Side-chain swaps in a nanobody against immunity protein 53

The target is immunity protein 53 of a polymorphic toxin system from Streptosporangiaceae.

Target sequence: MPVPPKQLKSLVEDEVDSHAYKHWPQLGEVTVRWRGSYGYLTGHWDDDEDDTGFPLARIEYLGSPEMWTFAIYQPSSDSYQESVLLNGRPVGTPNEALDCACTIHLAQTDDHTR

Starting nanobody, numbered sequentially along its chain: QVQLQESGGGLVQAGGSLRLSCTASGRTRRIYTRGWFRQAPGKDREFVAAIRWRDGSTDNAGSVKGRFTISRDNAKNTVYLQMNSLKPEDTAVYYCAAAHEILPRSASLYDYWGQGTQVTVSS

A model of the two together, with the target as the first chain:
């Protein structure tokens, strides 16, 4: 059960937020919280951190910087469900997981304001 | 809106040293990279060095490796280029740049630019 090294965690945090800046401009920030081999991606409408954010996805480090599993956050059950990425594969990069989660969840941005 | 201001350029003899500074003002949130490019007369703008702001890791062009060192001071919001063992071919306008991308080498991937500072290395 590999745990991502500290340097890789730091890089993933910057990479996913940099990717979101370019491809998901409705988000003010994407942050990652780590526990063991898991990273929990959280989206924020406001870039000032007063926003606790909304869960997007969980990723699991498989021992290679390019190999992570993907689980989509399910608001109805407040849980994460393992899933496939947009290309149909169950393993990929953190940015691919972000794209998949944002595709699913940002179609519901008006729900967040209700 | 980010504004970049370079300083420290000038005239120096070959073998000498200079330190360039570039201070950022305005909103630097989500800017992950700062770097230096240079442009000699009649040439294209050329990557010199970049630093990842968060952890200080660096990338240097092969032509300056071992001679130039990029560094930063987070508190002063300033990036530096220490240039040692200068050669006449280092003569150029040096530009500070900043990017939302992580350590890009292509100038087209840098989002903000200073106005440049002249470095002239005499033989």
């Amino acid at each position: 059960m590999p745990v991502p090294p500290k340097q890789l965690k730091s890089l993933v945090e910057d990479e996913v937020d940099s990717h979101a800046y370019k491809h998901w401009p409705q988000l003010g920030e994407v942050t990652v919280r780590w526990r063991g081999s898991y990273g929990y991606l959280t989206g924020h409408w406001d870039d000032d951190e007063d926003d606790t954010g909304f869960p997007l996805a969980r990723i699991e480090y498989l021992g290679s910087p390019e190999m992570w599993t993907f689980a989509i956050y399910q608001p109805s059950s407040d849980s994460y469900q393992e899933s496939v990425l947009l290309n149909g594969r169950p393993v990929g990069t953190p940015n691919e997981a972000l794209d998949c989660a944002c595709t699913i969840h940002l179609a519901q941005t008006d729900d967040h304001t209700r | 809106q980010v504004q970049l201001q370079e300083s420290g350029g000038g005239l120096v003899q070959a073998g000498g040293s200079l330190r360039l500074s570039c201070t950022a003002s305005g909103r630097t949130r989500r800017i992950y990279t700062r770097g230096w490019f240079r442009q000699a007369p009649g040439k294209d703008r050329e990557f010199v060095a970049a630093i990842r702001w968060r952890d200080g890791s660096t990338d240097n062009a092969g032509s300056v490796k071992g001679r130039f060192t990029i560094s930063r001071d987070n508190a002063k919001n300033t990036v530096y280029l220490q240039m040692n063992s200068l050669k006449p071919e280092d003569t150029a306008v040096y530009y500070c740049a900043a990017a939302h991308e992580i350590l890009p080498r292509s100038a087209s991937l840098y989002d903000y630019w200073g106005q440049g500072t002249q470095v002239t290395v005499s033989s």

All structures and binding effects described here are predicted by computer rather than measured in a laboratory.

What happens in round 1, when the nanobody takes R52S in CDR2, plus H100F and Y112W in CDR3?

Result: The variant is expected to be a much weaker binder, so the starting design is the current lead. Binder R52 engages target S10, L11 and D14, binder H100 hydrogen-bonds to target S18 and Y21, and binder Y112 only grazes that tyrosine. The variant cannot be placed reliably, and this round alone cannot apportion blame.

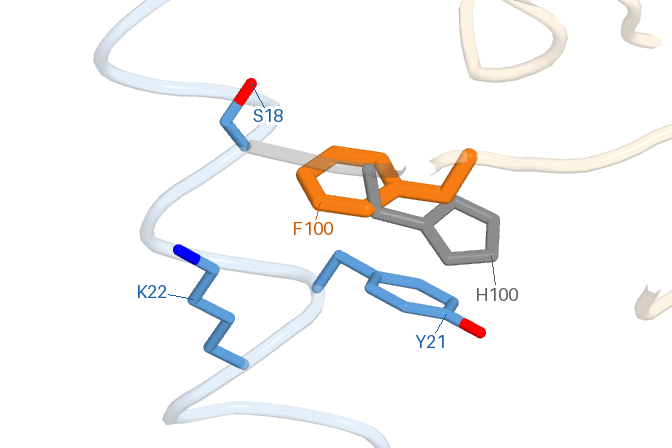
H100F beside target S18, Y21 and K22, with the old side chain gray, the new one orange and target residues blue. The close-ups each come from a single predicted structure, whose polar contacts are dashed; the text goes by what most predictions agree on, which may be fewer bonds.

How does I102Y in CDR3 fare in round 2?

Result: It is expected to give a far weaker binder. The isoleucine rests against D14, E15 and S18 on a target helix. No dependable complex emerges with tyrosine, perhaps because its ring is too large for the space.

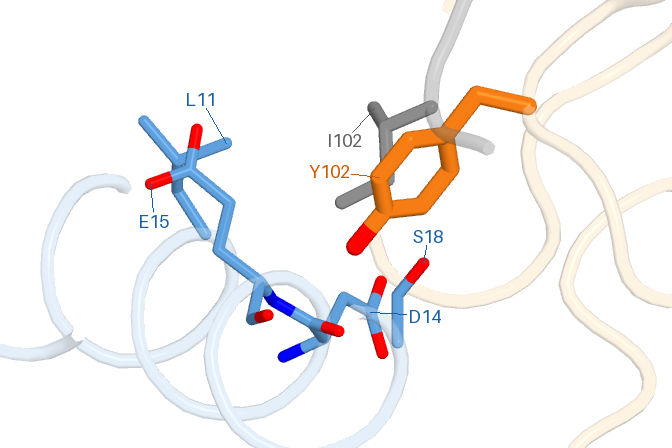
I102Y with target L11, D14, E15 and S18.

What does R52S do by itself in round 3?

Result: A much weaker binder is expected. The arginine hydrogen-bonds to the backbone and side chain of target S10, lies against L11 and forms a salt bridge with D14. Serine leaves the binding mode uncertain, probably for lack of reach and charge. This swap could suffice to explain round 1.

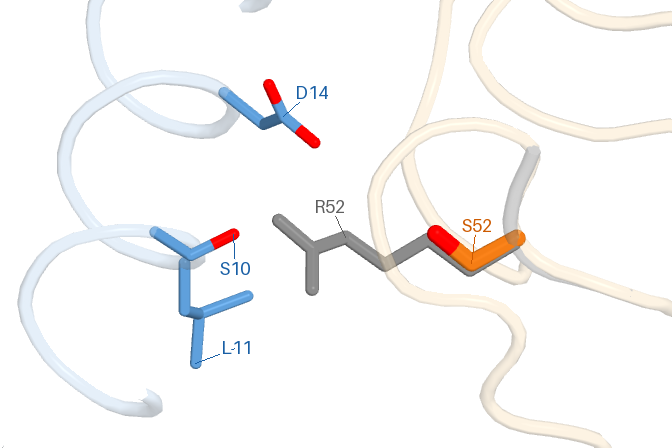
R52S laid onto the earlier design's pose, near target S10, L11 and D14.

In round 4, what comes of combining the CDR1 swaps R29Y and R30H with H100F?

Result: This design is expected to be a far weaker binder. Binder R29 pairs with target E29 and D47. Binder R30 forms a salt bridge with target D17, leans on Y21 and hydrogen-bonds to the backbone of D17, L27 and G28. The variant has no trustworthy placement. Losing positive charge beside these acids may matter, but the swaps cannot be separated.

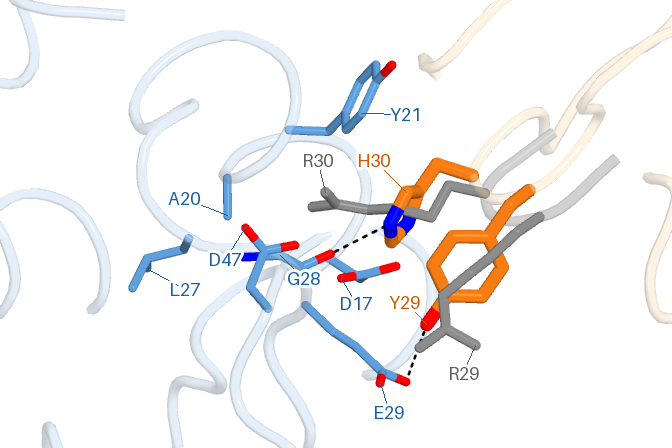
R30H and R29Y among target D17, Y21, L27, G28, E29 and D47.

What about R30I alone, in round 5?

Result: We expect a much weaker binder, and its position on the target is unresolved. An isoleucine side chain offers neither a charge for target D17 nor hydrogen bonds for the nearby backbone, which suggests that hydrophobic contact alone is insufficient here.

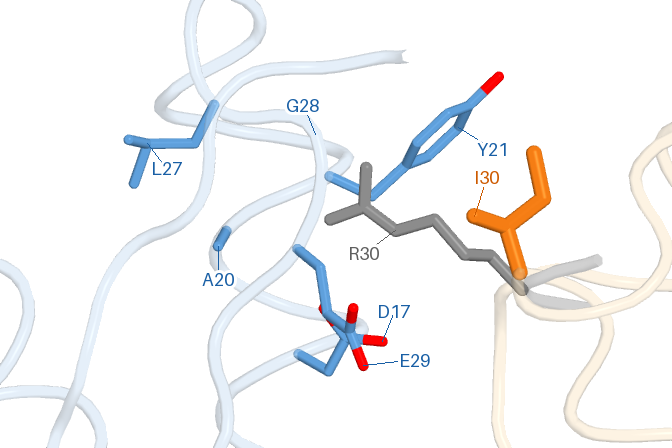
R30I with target D17, Y21, L27 and G28.

Round 6 shortens an acidic side chain in CDR3 with E101D. What follows?

Result: The variant is expected to be a stronger binder and becomes the current lead. Aspartate keeps the salt bridge to target K22 and now also nestles against that lysine. The snugger pairing may outweigh losses elsewhere: binder R30 gives up its hydrogen bond to the target L27 backbone, and binder I102 its contact with target S18.

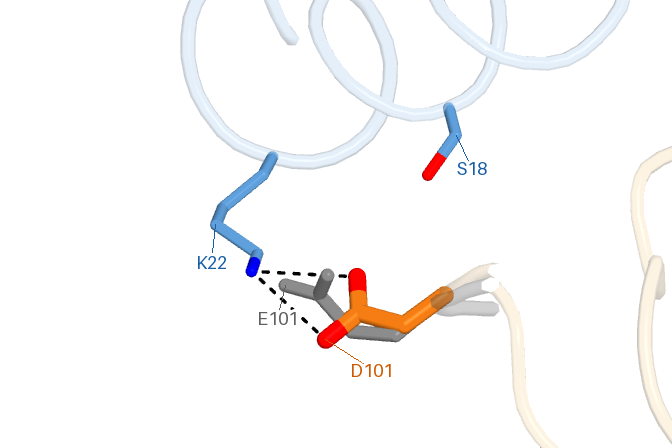
E101D beside target S18 and K22.

With D101 carried forward, what does I102A do in round 7?

Result: It is expected to make a far weaker binder. In the current lead, the isoleucine touches target L11, D14 and E15, whereas alanine yields no reliable complex. Together with round 2, this suggests that the position needs a medium-sized side chain.

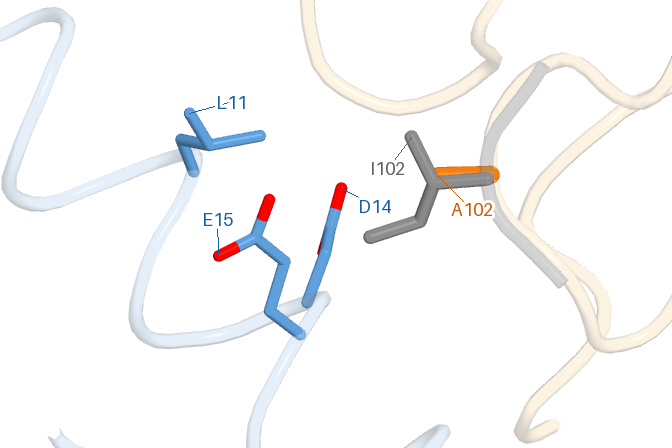
I102A with target L11, D14 and E15.

How do R29M, R30P and R52K fare together in round 8?

Result: A much weaker binder is expected, with no settled binding mode. These binder arginines form salt bridges with target D47, D17 and D14, respectively. Methionine is neutral, proline constrains the loop, and lysine keeps the charge without arginine's broad hydrogen-bonding head. Any of these could contribute.

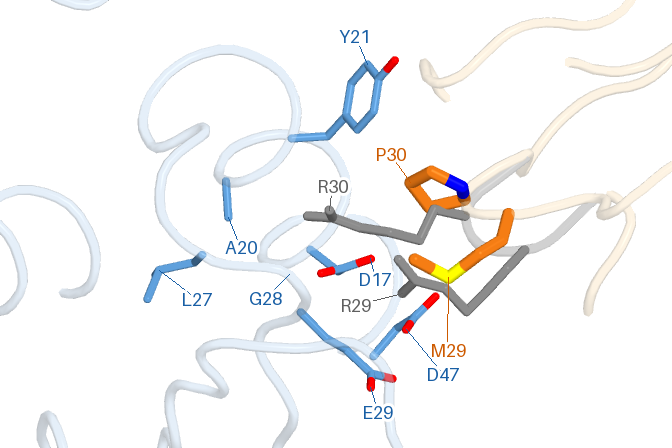
R30P and R29M laid onto the earlier design's pose, near target D17, Y21, G28 and D47.

Where does Y32D in CDR1 take us in round 9?

Result: This nanobody is expected to be a far weaker binder. The tyrosine covers target D14, D17 and S18 and hydrogen-bonds to D17. The aspartate variant cannot be positioned with confidence, plausibly because it removes the ring and brings negative charge to an acidic patch.

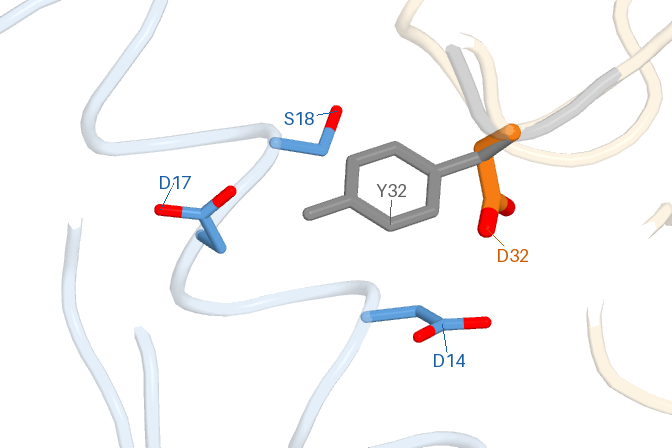
Y32D laid onto the earlier design's pose, by target D14, D17 and S18.

What is the effect of a polar, neutral swap, R30N, in round 10?

Result: We expect a much weaker binder, without a credible placement. Asparagine can donate hydrogen bonds, but it cannot form the salt bridge to target D17 and is probably too short to span Y21 and the G28 backbone as arginine does.

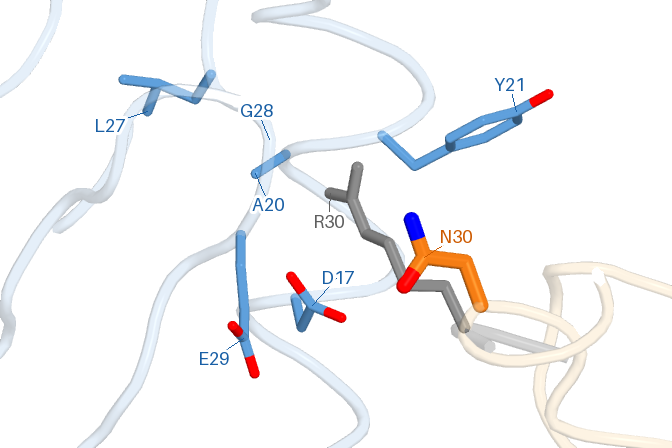
R30N with target D17, Y21, L27 and G28.

What does R54S in CDR2 bring in round 11?

Result: The design is expected to be a stronger binder, and S54 joins D101 in the current lead. Arginine's salt bridges to target E13 and D14, and its close contact with D14, give way to a serine hydrogen bond to D14. These contacts do not explain the gain, but they warn that a modelled salt bridge can be dispensable.

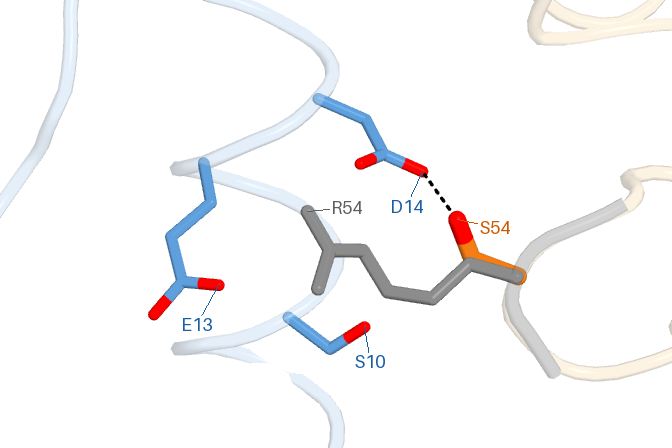
R54S beside target S10, E13 and D14.

How does round 12 turn out, with Y32F, S54N and I102V?

Result: A stronger binder is expected, and all three swaps enter the current lead. Binder F32 loses the hydrogen bond to target D17 but still covers D14, D17 and S18. Binder N54 keeps the hydrogen bond to target D14 and adds close contact with it. Binder V102 touches target D14 and E15, as isoleucine does just before the swap. No single change can claim the credit.

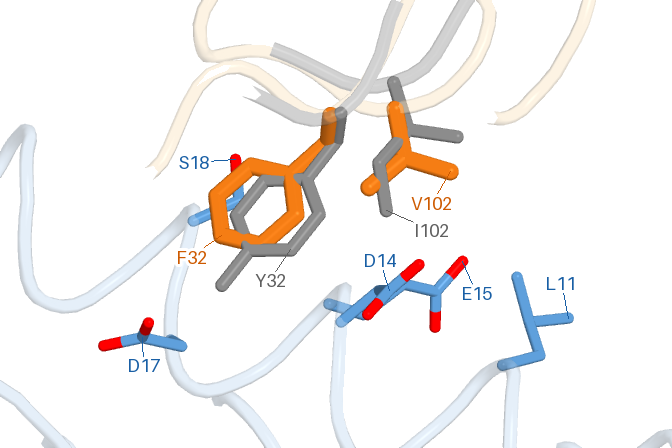
Y32F and I102V with target L11, D14, E15, D17 and S18.

What if round 13 trades a ring for a branched chain, with F32I?

Result: The variant is expected to be a weaker binder and is set aside. Isoleucine reaches target D14 and S18 but no longer D17. Other contacts shift both ways: for example, binder R29 gains a salt bridge to target E29, while binder R30 loses the current lead's hydrogen bond to the target L27 backbone. A flat ring seems to cover this helix better.

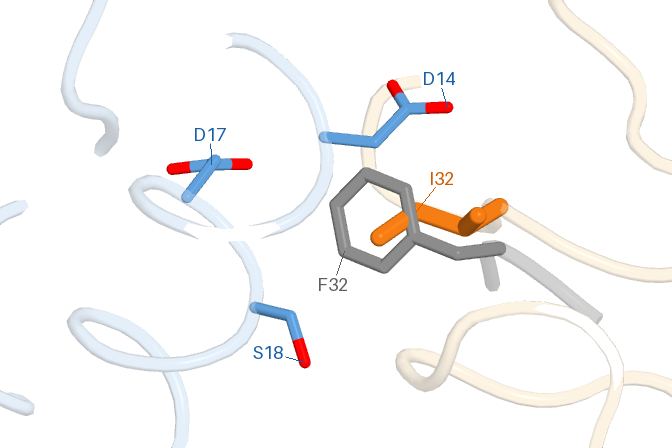
F32I against target D14, D17 and S18.

What happens with V102D in round 14?

Result: It is expected to produce a far weaker binder, and no reliable complex is found. Valine sits against target D14 and E15, whose negative charges would probably repel an aspartate.

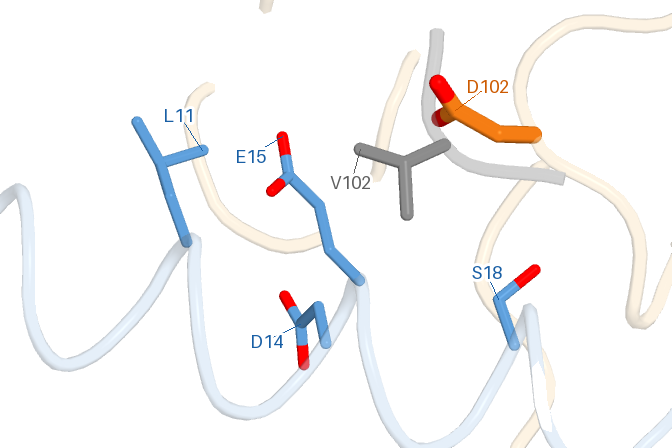
V102D near target L11, D14, E15 and S18.

And V102T, in round 15?

Result: This is expected to be about as strong a binder as the current lead, which keeps valine. Threonine has nearly the same shape and likewise touches target D14 and E15. Polarity therefore seems tolerable, pointing to charge or shape as the trouble with aspartate.

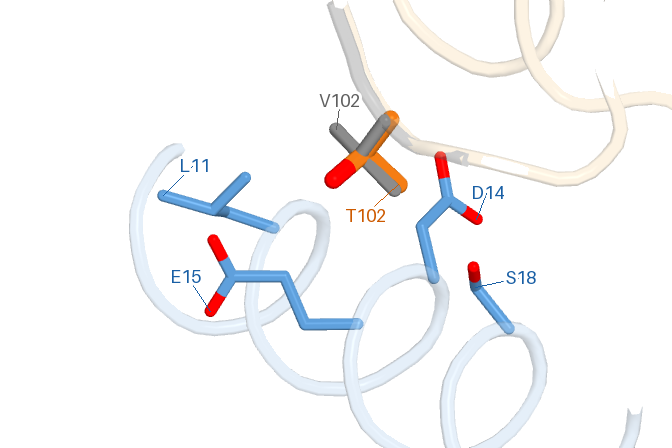
V102T near target L11, D14, E15 and S18.

What do R52Y, H100F and Y112E do jointly in round 16?

Result: We expect a much weaker binder, whose placement is uncertain. The swaps remove the arginine facing target S10, L11 and D14, drop histidine's hydrogen bond to target Y21, and put an acid at the interface's edge. H100F appears only in combinations, so its own effect is unknown.

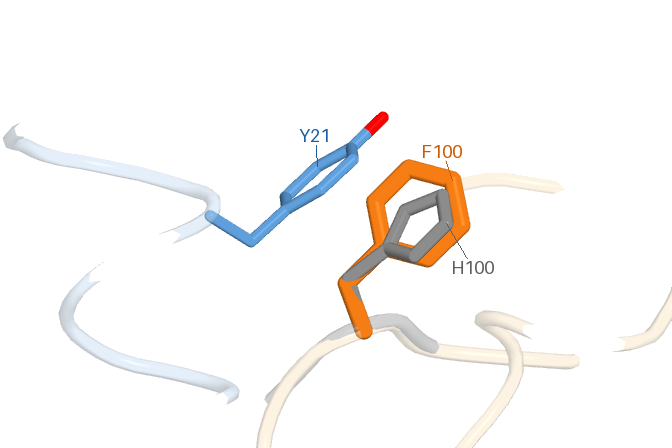
H100F laid onto the earlier design's pose, beside target Y21.

How does R52Y fare on its own in round 17?

Result: It is expected to give a weaker binder, so R52 stays. Tyrosine lies against target L11 and D14 and hydrogen-bonds to D14, but the salt bridge and the bonds to target S10 disappear. Among other shifts, binder R29 gains a salt bridge to target D47, while binder N54 loses its hydrogen bond to target D14. Tyrosine's reach may explain why this setback is milder than serine's, although the two swaps start from different leads.

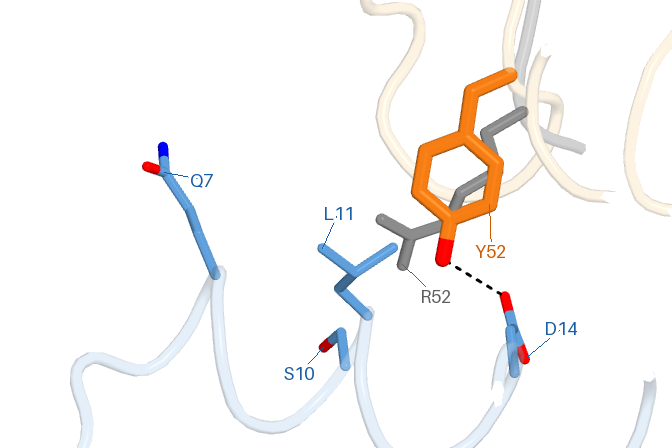
R52Y with target Q7, S10, L11 and D14.

The best design overall comes from round 12. It carries Y32F, R54N, E101D and I102V and is expected to be a much stronger binder than the starting nanobody.

Final sequence: QVQLQESGGGLVQAGGSLRLSCTASGRTRRIFTRGWFRQAPGKDREFVAAIRWNDGSTDNAGSVKGRFTISRDNAKNTVYLQMNSLKPEDTAVYYCAAAHDVLPRSASLYDYWGQGTQVTVSS

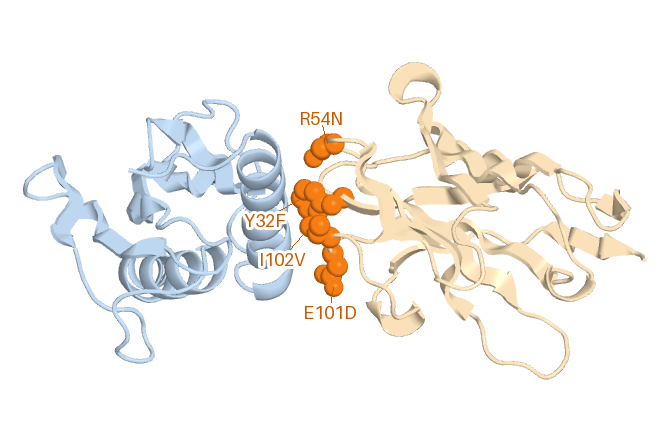
The whole final complex, with the target pale blue, the binder pale orange and side chains that differ from the start as orange spheres.

So what does this target want from a binder? The predictions favor arginines at binder positions 30 and 52, where they pair with target D17 and D14, respectively, and also hydrogen-bond to target backbone. Against the acidic helix, they favor an aromatic ring at binder position 32 and a medium-sized, branched, neutral residue at 102, such as valine or threonine. A small, neutral hydrogen-bonding side chain suits binder position 54, and aspartate at binder position 101 suits target K22. Binder H100 remains against target Y21, though neither it nor binder R29 is tested alone.

On the binder, the predictions argue against replacing R30 or R52, removing the ring at 32, making 102 tiny or bulky, and putting an acid at 32 or 102, where it would face the target's own acids.